Substitutions in a nanobody against a peptide ABC transporter substrate-binding protein

The starting design is a 118-residue nanobody set against a helical surface of a gammaproteobacterial protein annotated as a peptide ABC transporter substrate-binding protein. All structures and binding outcomes here are computed predictions, not measurements. Residues are numbered sequentially along each chain, not by an antibody scheme.

Target: MISESDWKKFKKIREKALDKFCSLALEDIQEALNKKDADAHSRYLYVYKIVENNDKRLSLIFDDYRRSKARIQLALMVSSDLVDEQDLNVLSDDLQEFIAKNG

Starting nanobody: QVQLVESGGGLVQAGGSLRLSCAASRSDVNVLVMGWYRQAPGKQRELVADIFKSGDTEYADSVKGRFTIARDNAKNTAYLQMNSLKPEDTAVYYCNAIIRLGGFEQLWGQGTQVTVSS

Here is the predicted structure of the unmutated complex.
Amino acid sequence: MISESDWKKFKKIREKALDKFCSLALEDIQEALNKKDADAHSRYLYVYKIVENNDKRLSLIFDDYRRSKARIQLALMVSSDLVDEQDLNVLSDDLQEFIAKNG
Amino acid sequence: QVQLVESGGGLVQAGGSLRLSCAASRSDVNVLVMGWYRQAPGKQRELVADIFKSGDTEYADSVKGRFTIARDNAKNTAYLQMNSLKPEDTAVYYCNAIIRLGGFEQLWGQGTQVTVSS
């Protein structure tokens, strides 16, 4: 189980990672809205697909916020390039080693 | 296109053992983590155990020391050895995997009933 110290730091890391994820998703939506090379129906369906795919990834990485899932979720956040290295460096050595192997 | 094929489960007396297996239908897919969740009637689905490709494991507190998870990376197959089973272990056990296929995808097995009689 993740230590109390690592859990408190994970909470802050998760907040930043979620904001970064959503910001990137909003950029993708904006790019899709700016394209005018197809009819409106096709463009509407494409935006819907972007939202749907991002929501599935968001749910996988961030939903069910529990201490028991913190290691899996952190690994997924790191693998998705959502976490600054400086924030990882303050975690315990055991958690950093886990992330180096699995992130 | 990738499915989880589950086996094992069934009825066992308290104190007994069972072994669950779960294989991804393709061995050429990158499976980052495999494991089991369980759901008893009227309760939320909860993590039982998982194992990363590295061999790192996680266990629910309620099963530590009794359950052991292992995986064969060449076959993309995980095994859950369940010893010293108790009636409170009765649930449907769902294999779960997270794969990397472009982005991340989560897969669920169909579920396997485990019933522990007193």

In CDR2, F52 lies against the target's I72, F98 and N102, while S54 and D56 hydrogen bond to N102. D56 also meets F98 and forms a salt bridge with K101. The target's R71 pairs with E58 and makes a backbone hydrogen bond with T57. In CDR3, I98, F104 and Q106 together cover the target's L60, L76 and S79.

The first variant makes S54->N and T57->V, changing the residues that hydrogen bond to the target's N102 and R71. It scores far below the starting design, and the nanobody cannot be placed reliably. The longer asparagine may not fit where serine did, but either substitution could be responsible.

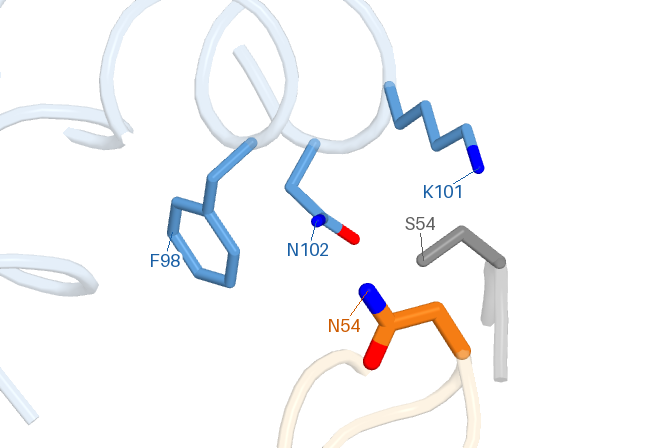
S54->N beside the target's F98, K101 and N102, with the old side chain in gray, the new one in orange and target residues in blue. Here and below, any dashes link polar atoms that lie close in one sampled model; the text goes by what most predictions agree on, which may be fewer bonds.

F52->L and D56->L put leucines in place of two residues that touch the target's F98 and N102. Predicted binding is much weaker, again with no dependable binding position. Losing an aromatic face and a charged hydrogen-bonding group together probably leaves this patch poorly matched.

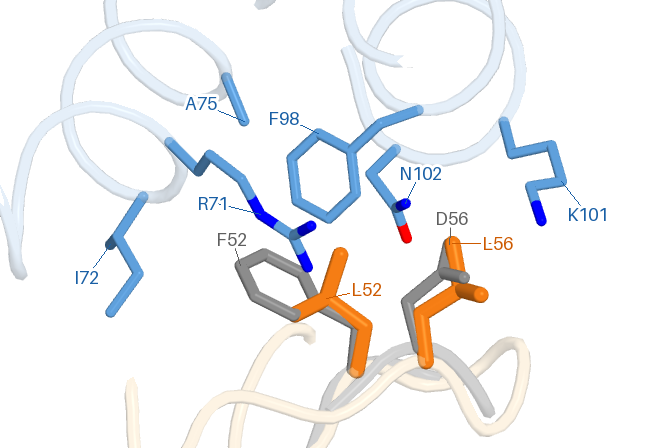
F52->L and D56->L, overlaid on the earlier pose, near the target's I72, F98, K101 and N102.

E58->D shortens the acid that rests against the target's R71 and pairs with its charge. The substitution is predicted to be tolerated, with no real gain, and is not kept. Aspartate preserves the salt bridge, so the packing lost with the extra methylene appears to matter little.

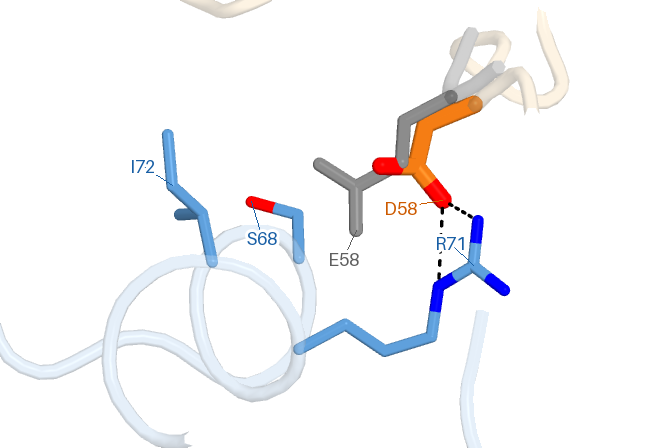
E58->D with the target's S68, R71 and I72.

In CDR3, F104->W enlarges the ring lying on the target's L76 and S79. The modelled interaction gets stronger, and this becomes the best design so far. Tryptophan keeps both contacts and adds a hydrogen bond to S79, so the indole seems to suit a spot where a hydrophobic residue adjoins a polar one. Elsewhere, the nanobody's L32 gains contact with A75 and N102, and its K53 with N102, while the hydrogen bonds from D56 and T57 drop out.

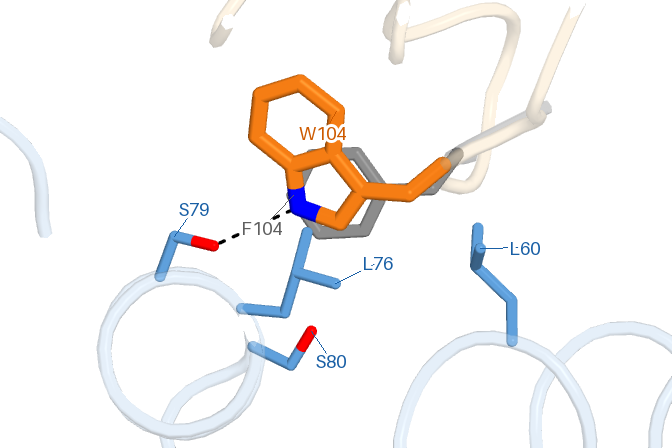
F104->W with the target's L60, L76, S79 and S80.

R100->K and E105->T alter an arginine that hydrogen bonds to the backbone of the target's S79 and a glutamate that only grazes L60. The variant scores level with the best design so far and is set aside. Both new residues make only glancing contact, which suggests that the arginine's hydrogen bond contributes little here.

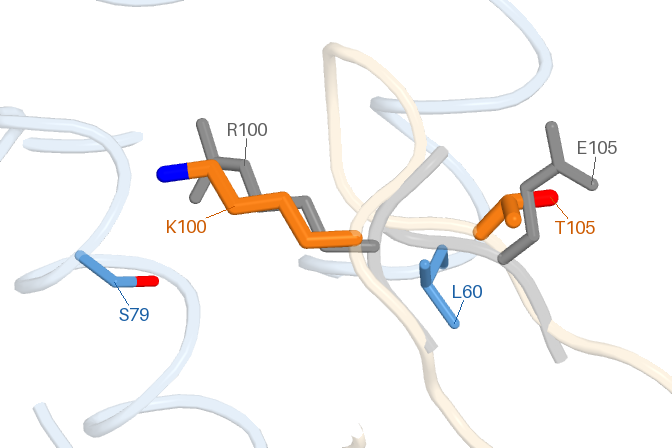
R100->K and E105->T near the target's L60 and S79.

The next variant combines E58->D, at the salt bridge to the target's R71, with G103->F, at a glycine that scarcely reaches the target's R57. It is predicted to bind more tightly, and both substitutions are carried forward. D58 holds the salt bridge, and F103 lies against R57. Since E58->D alone made no difference earlier, the gain probably comes from the ring, which offers the long arginine side chain a surface that glycine cannot.

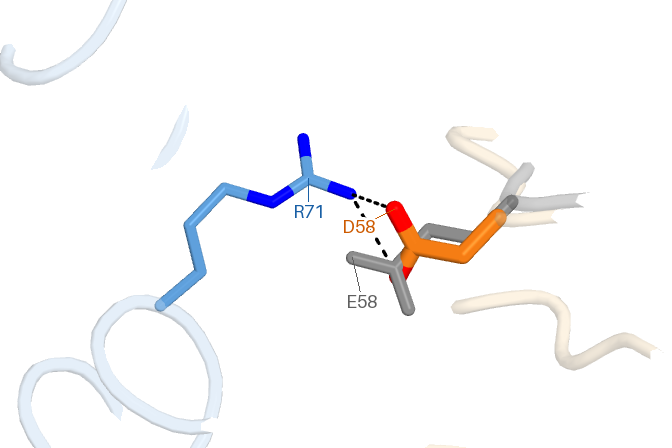
E58->D with the target's R71.

K53->P replaces a lysine resting on the target's N102, and F103->V replaces the ring against R57. The pair is predicted to be damaging. Proline all but loses N102, while valine still reaches R57. A more constrained CDR2 backbone or the smaller side chain at 103 could explain the decline.

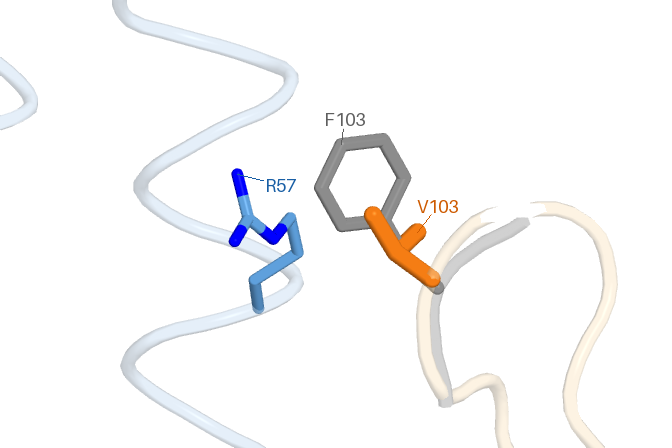
F103->V with the target's R57.

F103->V, at the R57 contact, is then paired with S54->Y. At this stage the serine touches the target's K101 and makes two hydrogen bonds with N102, one involving backbone. This variant scores far below the best design so far. Valine again reaches R57, but tyrosine keeps only K101. The drop is steeper than in the previous variant, which points to the lost N102 bonds as an added cost.

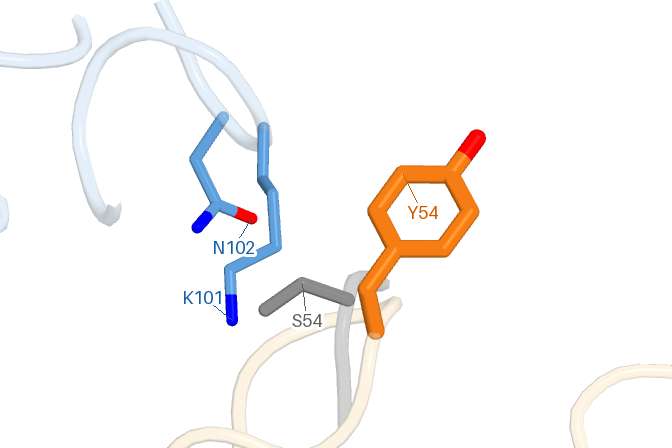
S54->Y with the target's K101 and N102.

L32->I changes a CDR1 leucine touching the target's A75, L76 and N102, and I98->F changes the residue over L60 and L76. The modelled interaction gets much weaker. The new phenylalanine adds I72 and F103 reaches I61, but I32 retains only N102, S54 loses its backbone hydrogen bond, and Q106 leaves L60. Isoleucine, branching closer to the backbone, may fit poorly at 32, though its effect is not isolated.

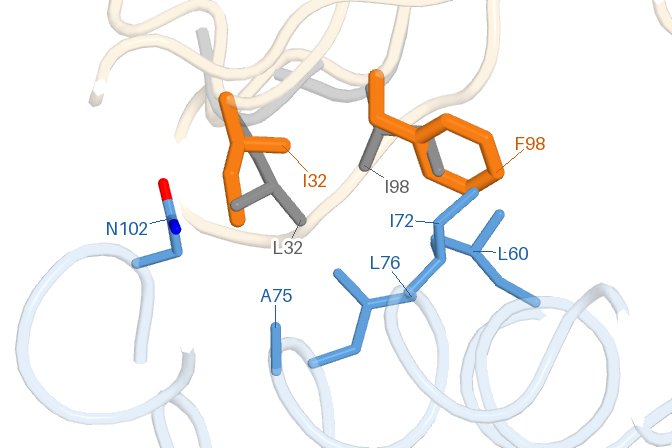
L32->I and I98->F with the target's L60, I72, A75, L76 and N102.

I98->Y and Q106->E replace two residues that lie on the target's L60, the isoleucine also touching L76. The combination is predicted to be advantageous and becomes the best design so far. Y98 spans L60, I72 and L76 and hydrogen bonds to K69, whereas E106 only brushes L60 and K69. The nanobody's V33 now meets I72, and F103 extends to L60 and I61. Tyrosine plausibly suits a hydrophobic patch with a polar rim, although glutamate may also help through its charge near K69.

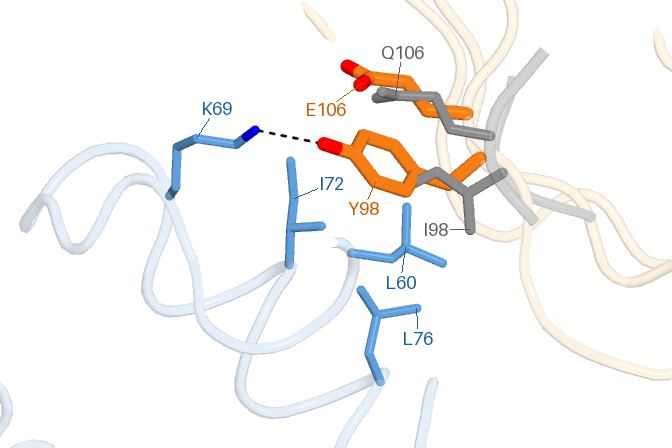
I98->Y and Q106->E with the target's L60, K69, I72 and L76.

F52->I, made alone, replaces the ring that now touches the target's R71, I72, F98 and N102. The variant is predicted to bind far more weakly, and no convincing arrangement of the complex emerges. Hydrophobicity is evidently not enough here, and the broad, flat ring is probably needed to span these residues.

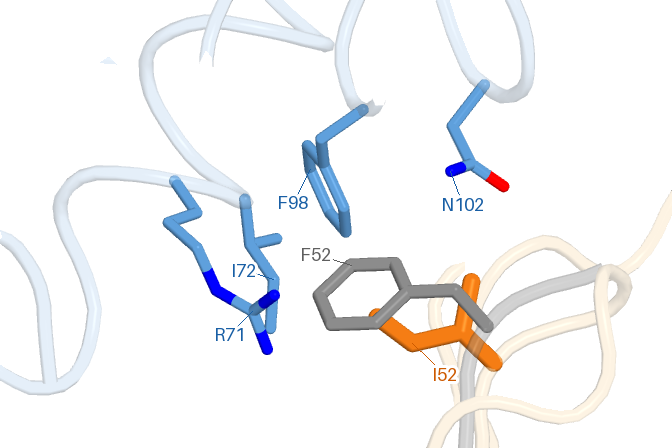
F52->I with the target's R71, I72, F98 and N102.

D58->W and R100->T change the residues making the salt bridge to the target's R71 and the hydrogen bond to the S79 backbone. The variant scores below the best design so far. W58 touches the target's M1 instead, T100 finds no lasting partner, and F103 loses L60 and I61. The new contact apparently does not repay these combined losses.

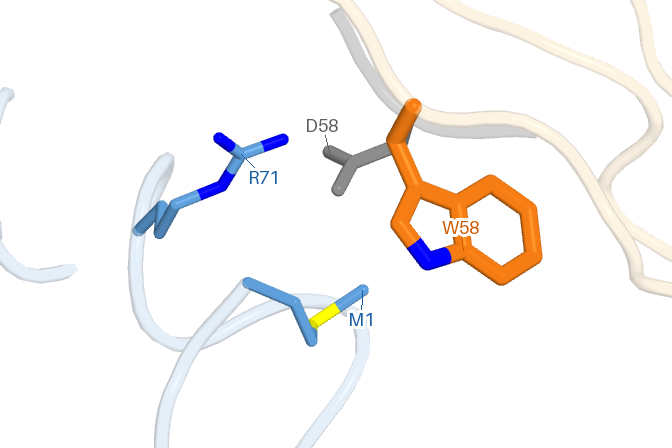
D58->W with the target's M1 and R71.

D56->Y replaces an aspartate whose contact is now with the target's F98. Predicted binding is essentially unchanged, and the aspartate stays. Tyrosine keeps F98 and both lies against and hydrogen bonds to R71, but D58 loses its salt bridge. One way of engaging R71 seems to have been traded for another.

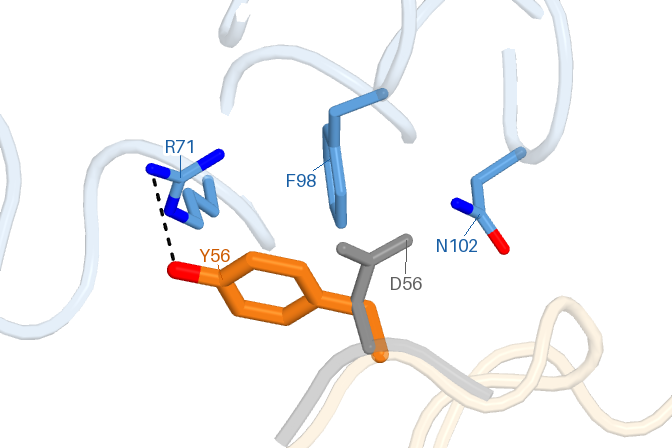
D56->Y with the target's R71, F98 and N102.

D50->F and F52->R change an aspartate that just skims the target's I72 and the ring between R71, I72, F98 and N102. They are predicted to be severely damaging, leaving the nanobody's position uncertain. Arginine would bring a positive charge to a largely hydrophobic site beside R71, and the added bulk at 50 may also interfere.

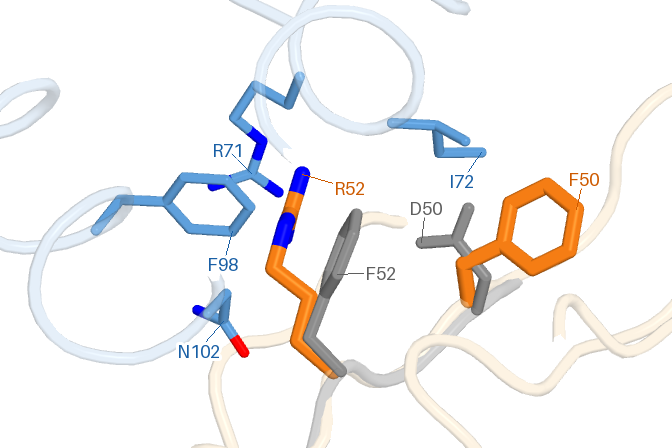
D50->F and F52->R, overlaid on the earlier pose, near the target's R71, I72, F98 and N102.

Y98->W enlarges the residue that covers the target's L60, I72 and L76 and hydrogen bonds to K69. The modelled interaction gets weaker. Tryptophan keeps the three hydrophobic contacts but not the hydrogen bond, and the nanobody's L32 loses L76. This suggests that tyrosine's hydroxyl and narrower ring are worth more than extra surface.

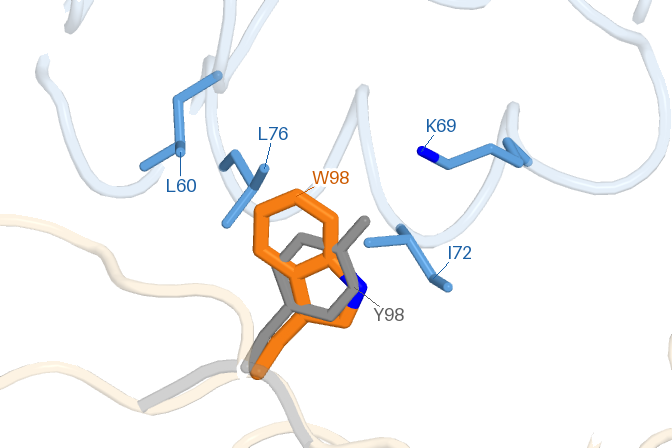
Y98->W with the target's L60, K69, I72 and L76.

V33->G and D56->M alter the nanobody's contacts with the target's I72 and F98, respectively. The variant is predicted to bind much more weakly. Methionine reaches E97, F98 and K101, but glycine makes no stable contact, and F103 loses L60 and I61. Because position 56 accepted tyrosine, removing the valine is the likelier cause, though methionine is not tested alone.

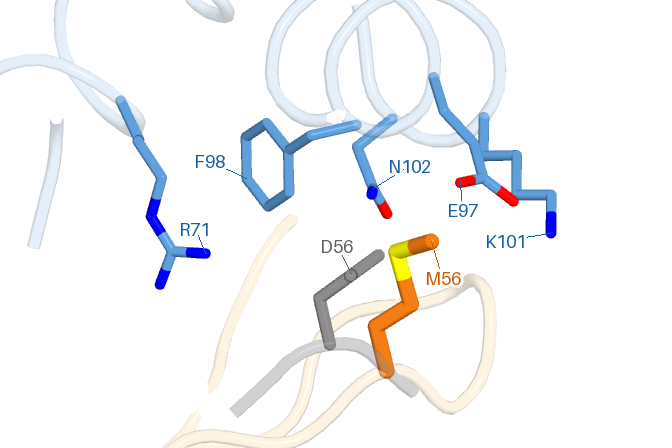
D56->M with the target's R71, E97, F98, K101 and N102.

L32->Q and R100->N replace the leucine on the target's A75, L76 and N102 and the arginine bonded to the S79 backbone. The result scores far below the best design so far. Q32 touches N102 and hydrogen bonds to its backbone but gives up A75 and L76. N100 makes no consistent contact, and F103 again loses L60 and I61. As with isoleucine at 32, lost hydrophobic packing is a plausible part of the cost.

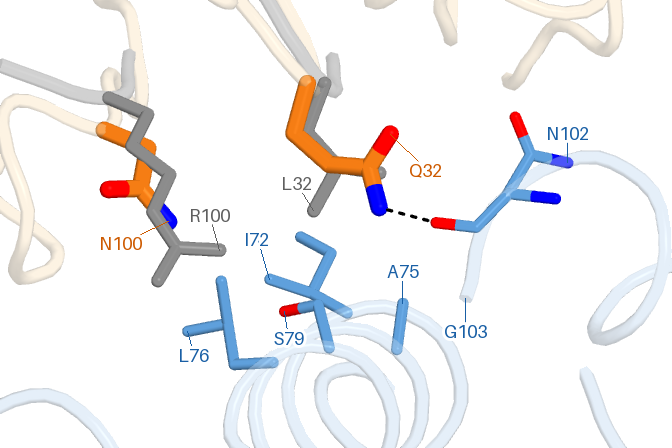
L32->Q and R100->N with the target's I72, A75, L76, S79 and N102.

S54->T and D56->P change the serine that touches the target's K101 and bonds twice to N102, and the aspartate against F98. Predicted binding is weaker. Proline keeps F98, and threonine keeps K101 and one bond to N102, but the backbone bond disappears. The nanobody's F52 and K53 also lose N102, and L32 loses L76. The added methyl group or the rigid proline may shift the loop.

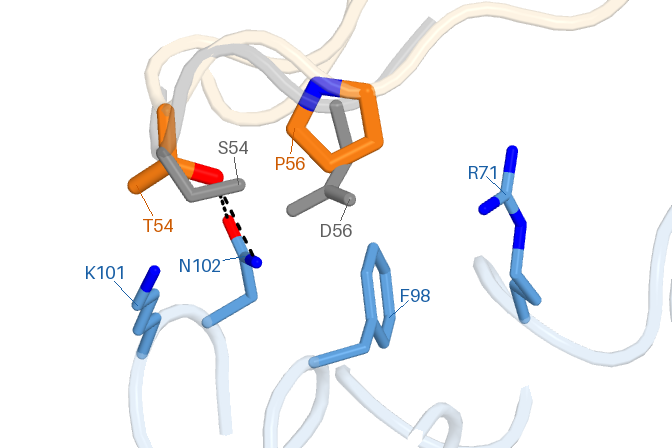
S54->T and D56->P with the target's R71, F98, K101 and N102.

The best design overall carries E58->D, I98->Y, G103->F, F104->W and Q106->E. It is predicted to bind far more tightly than the starting design, with a confidently modelled interface.

Final nanobody: QVQLVESGGGLVQAGGSLRLSCAASRSDVNVLVMGWYRQAPGKQRELVADIFKSGDTDYADSVKGRFTIARDNAKNTAYLQMNSLKPEDTAVYYCNAYIRLGFWEELWGQGTQVTVSS

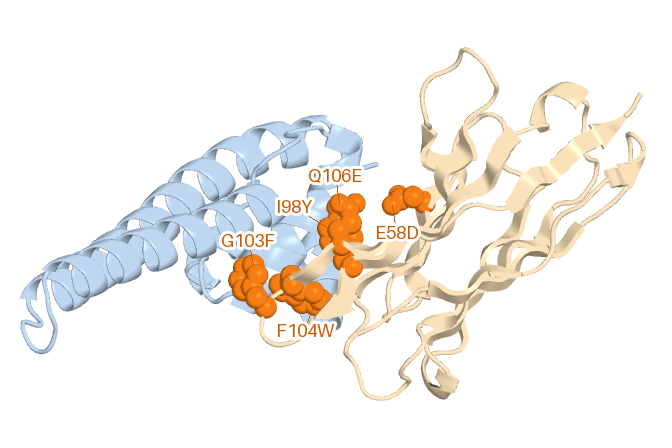
The final complex, with the target in pale blue, the nanobody in pale orange and side chains that differ from the start as orange spheres.

Against this target, the predictions favor aromatic rings on the hydrophobic faces of the helices, with hydrogen bonds at their edges. In CDR3, that means tyrosine at 98 to cover the target's L60, I72 and L76 and reach K69, phenylalanine at 103 against R57, L60 and I61, and tryptophan at 104 over L76 and S79. In CDR2, they favor phenylalanine at 52 against the target's I72 and F98, and serine at 54 to bond to N102. Leucine at 32 and valine at 33 complete the packing on the target's A75, L76 and I72.

The periphery appears more forgiving: either acid at 58 pairs with the target's R71, position 56 accepts tyrosine, and 100 accepts lysine. The predictions argue against losing the ring at 52 or enlarging 98 to tryptophan. On the evidence of paired substitutions, they also disfavor larger residues at 54, prolines in CDR2, a smaller residue at 103, and giving up the hydrophobic contacts at 32 and 33.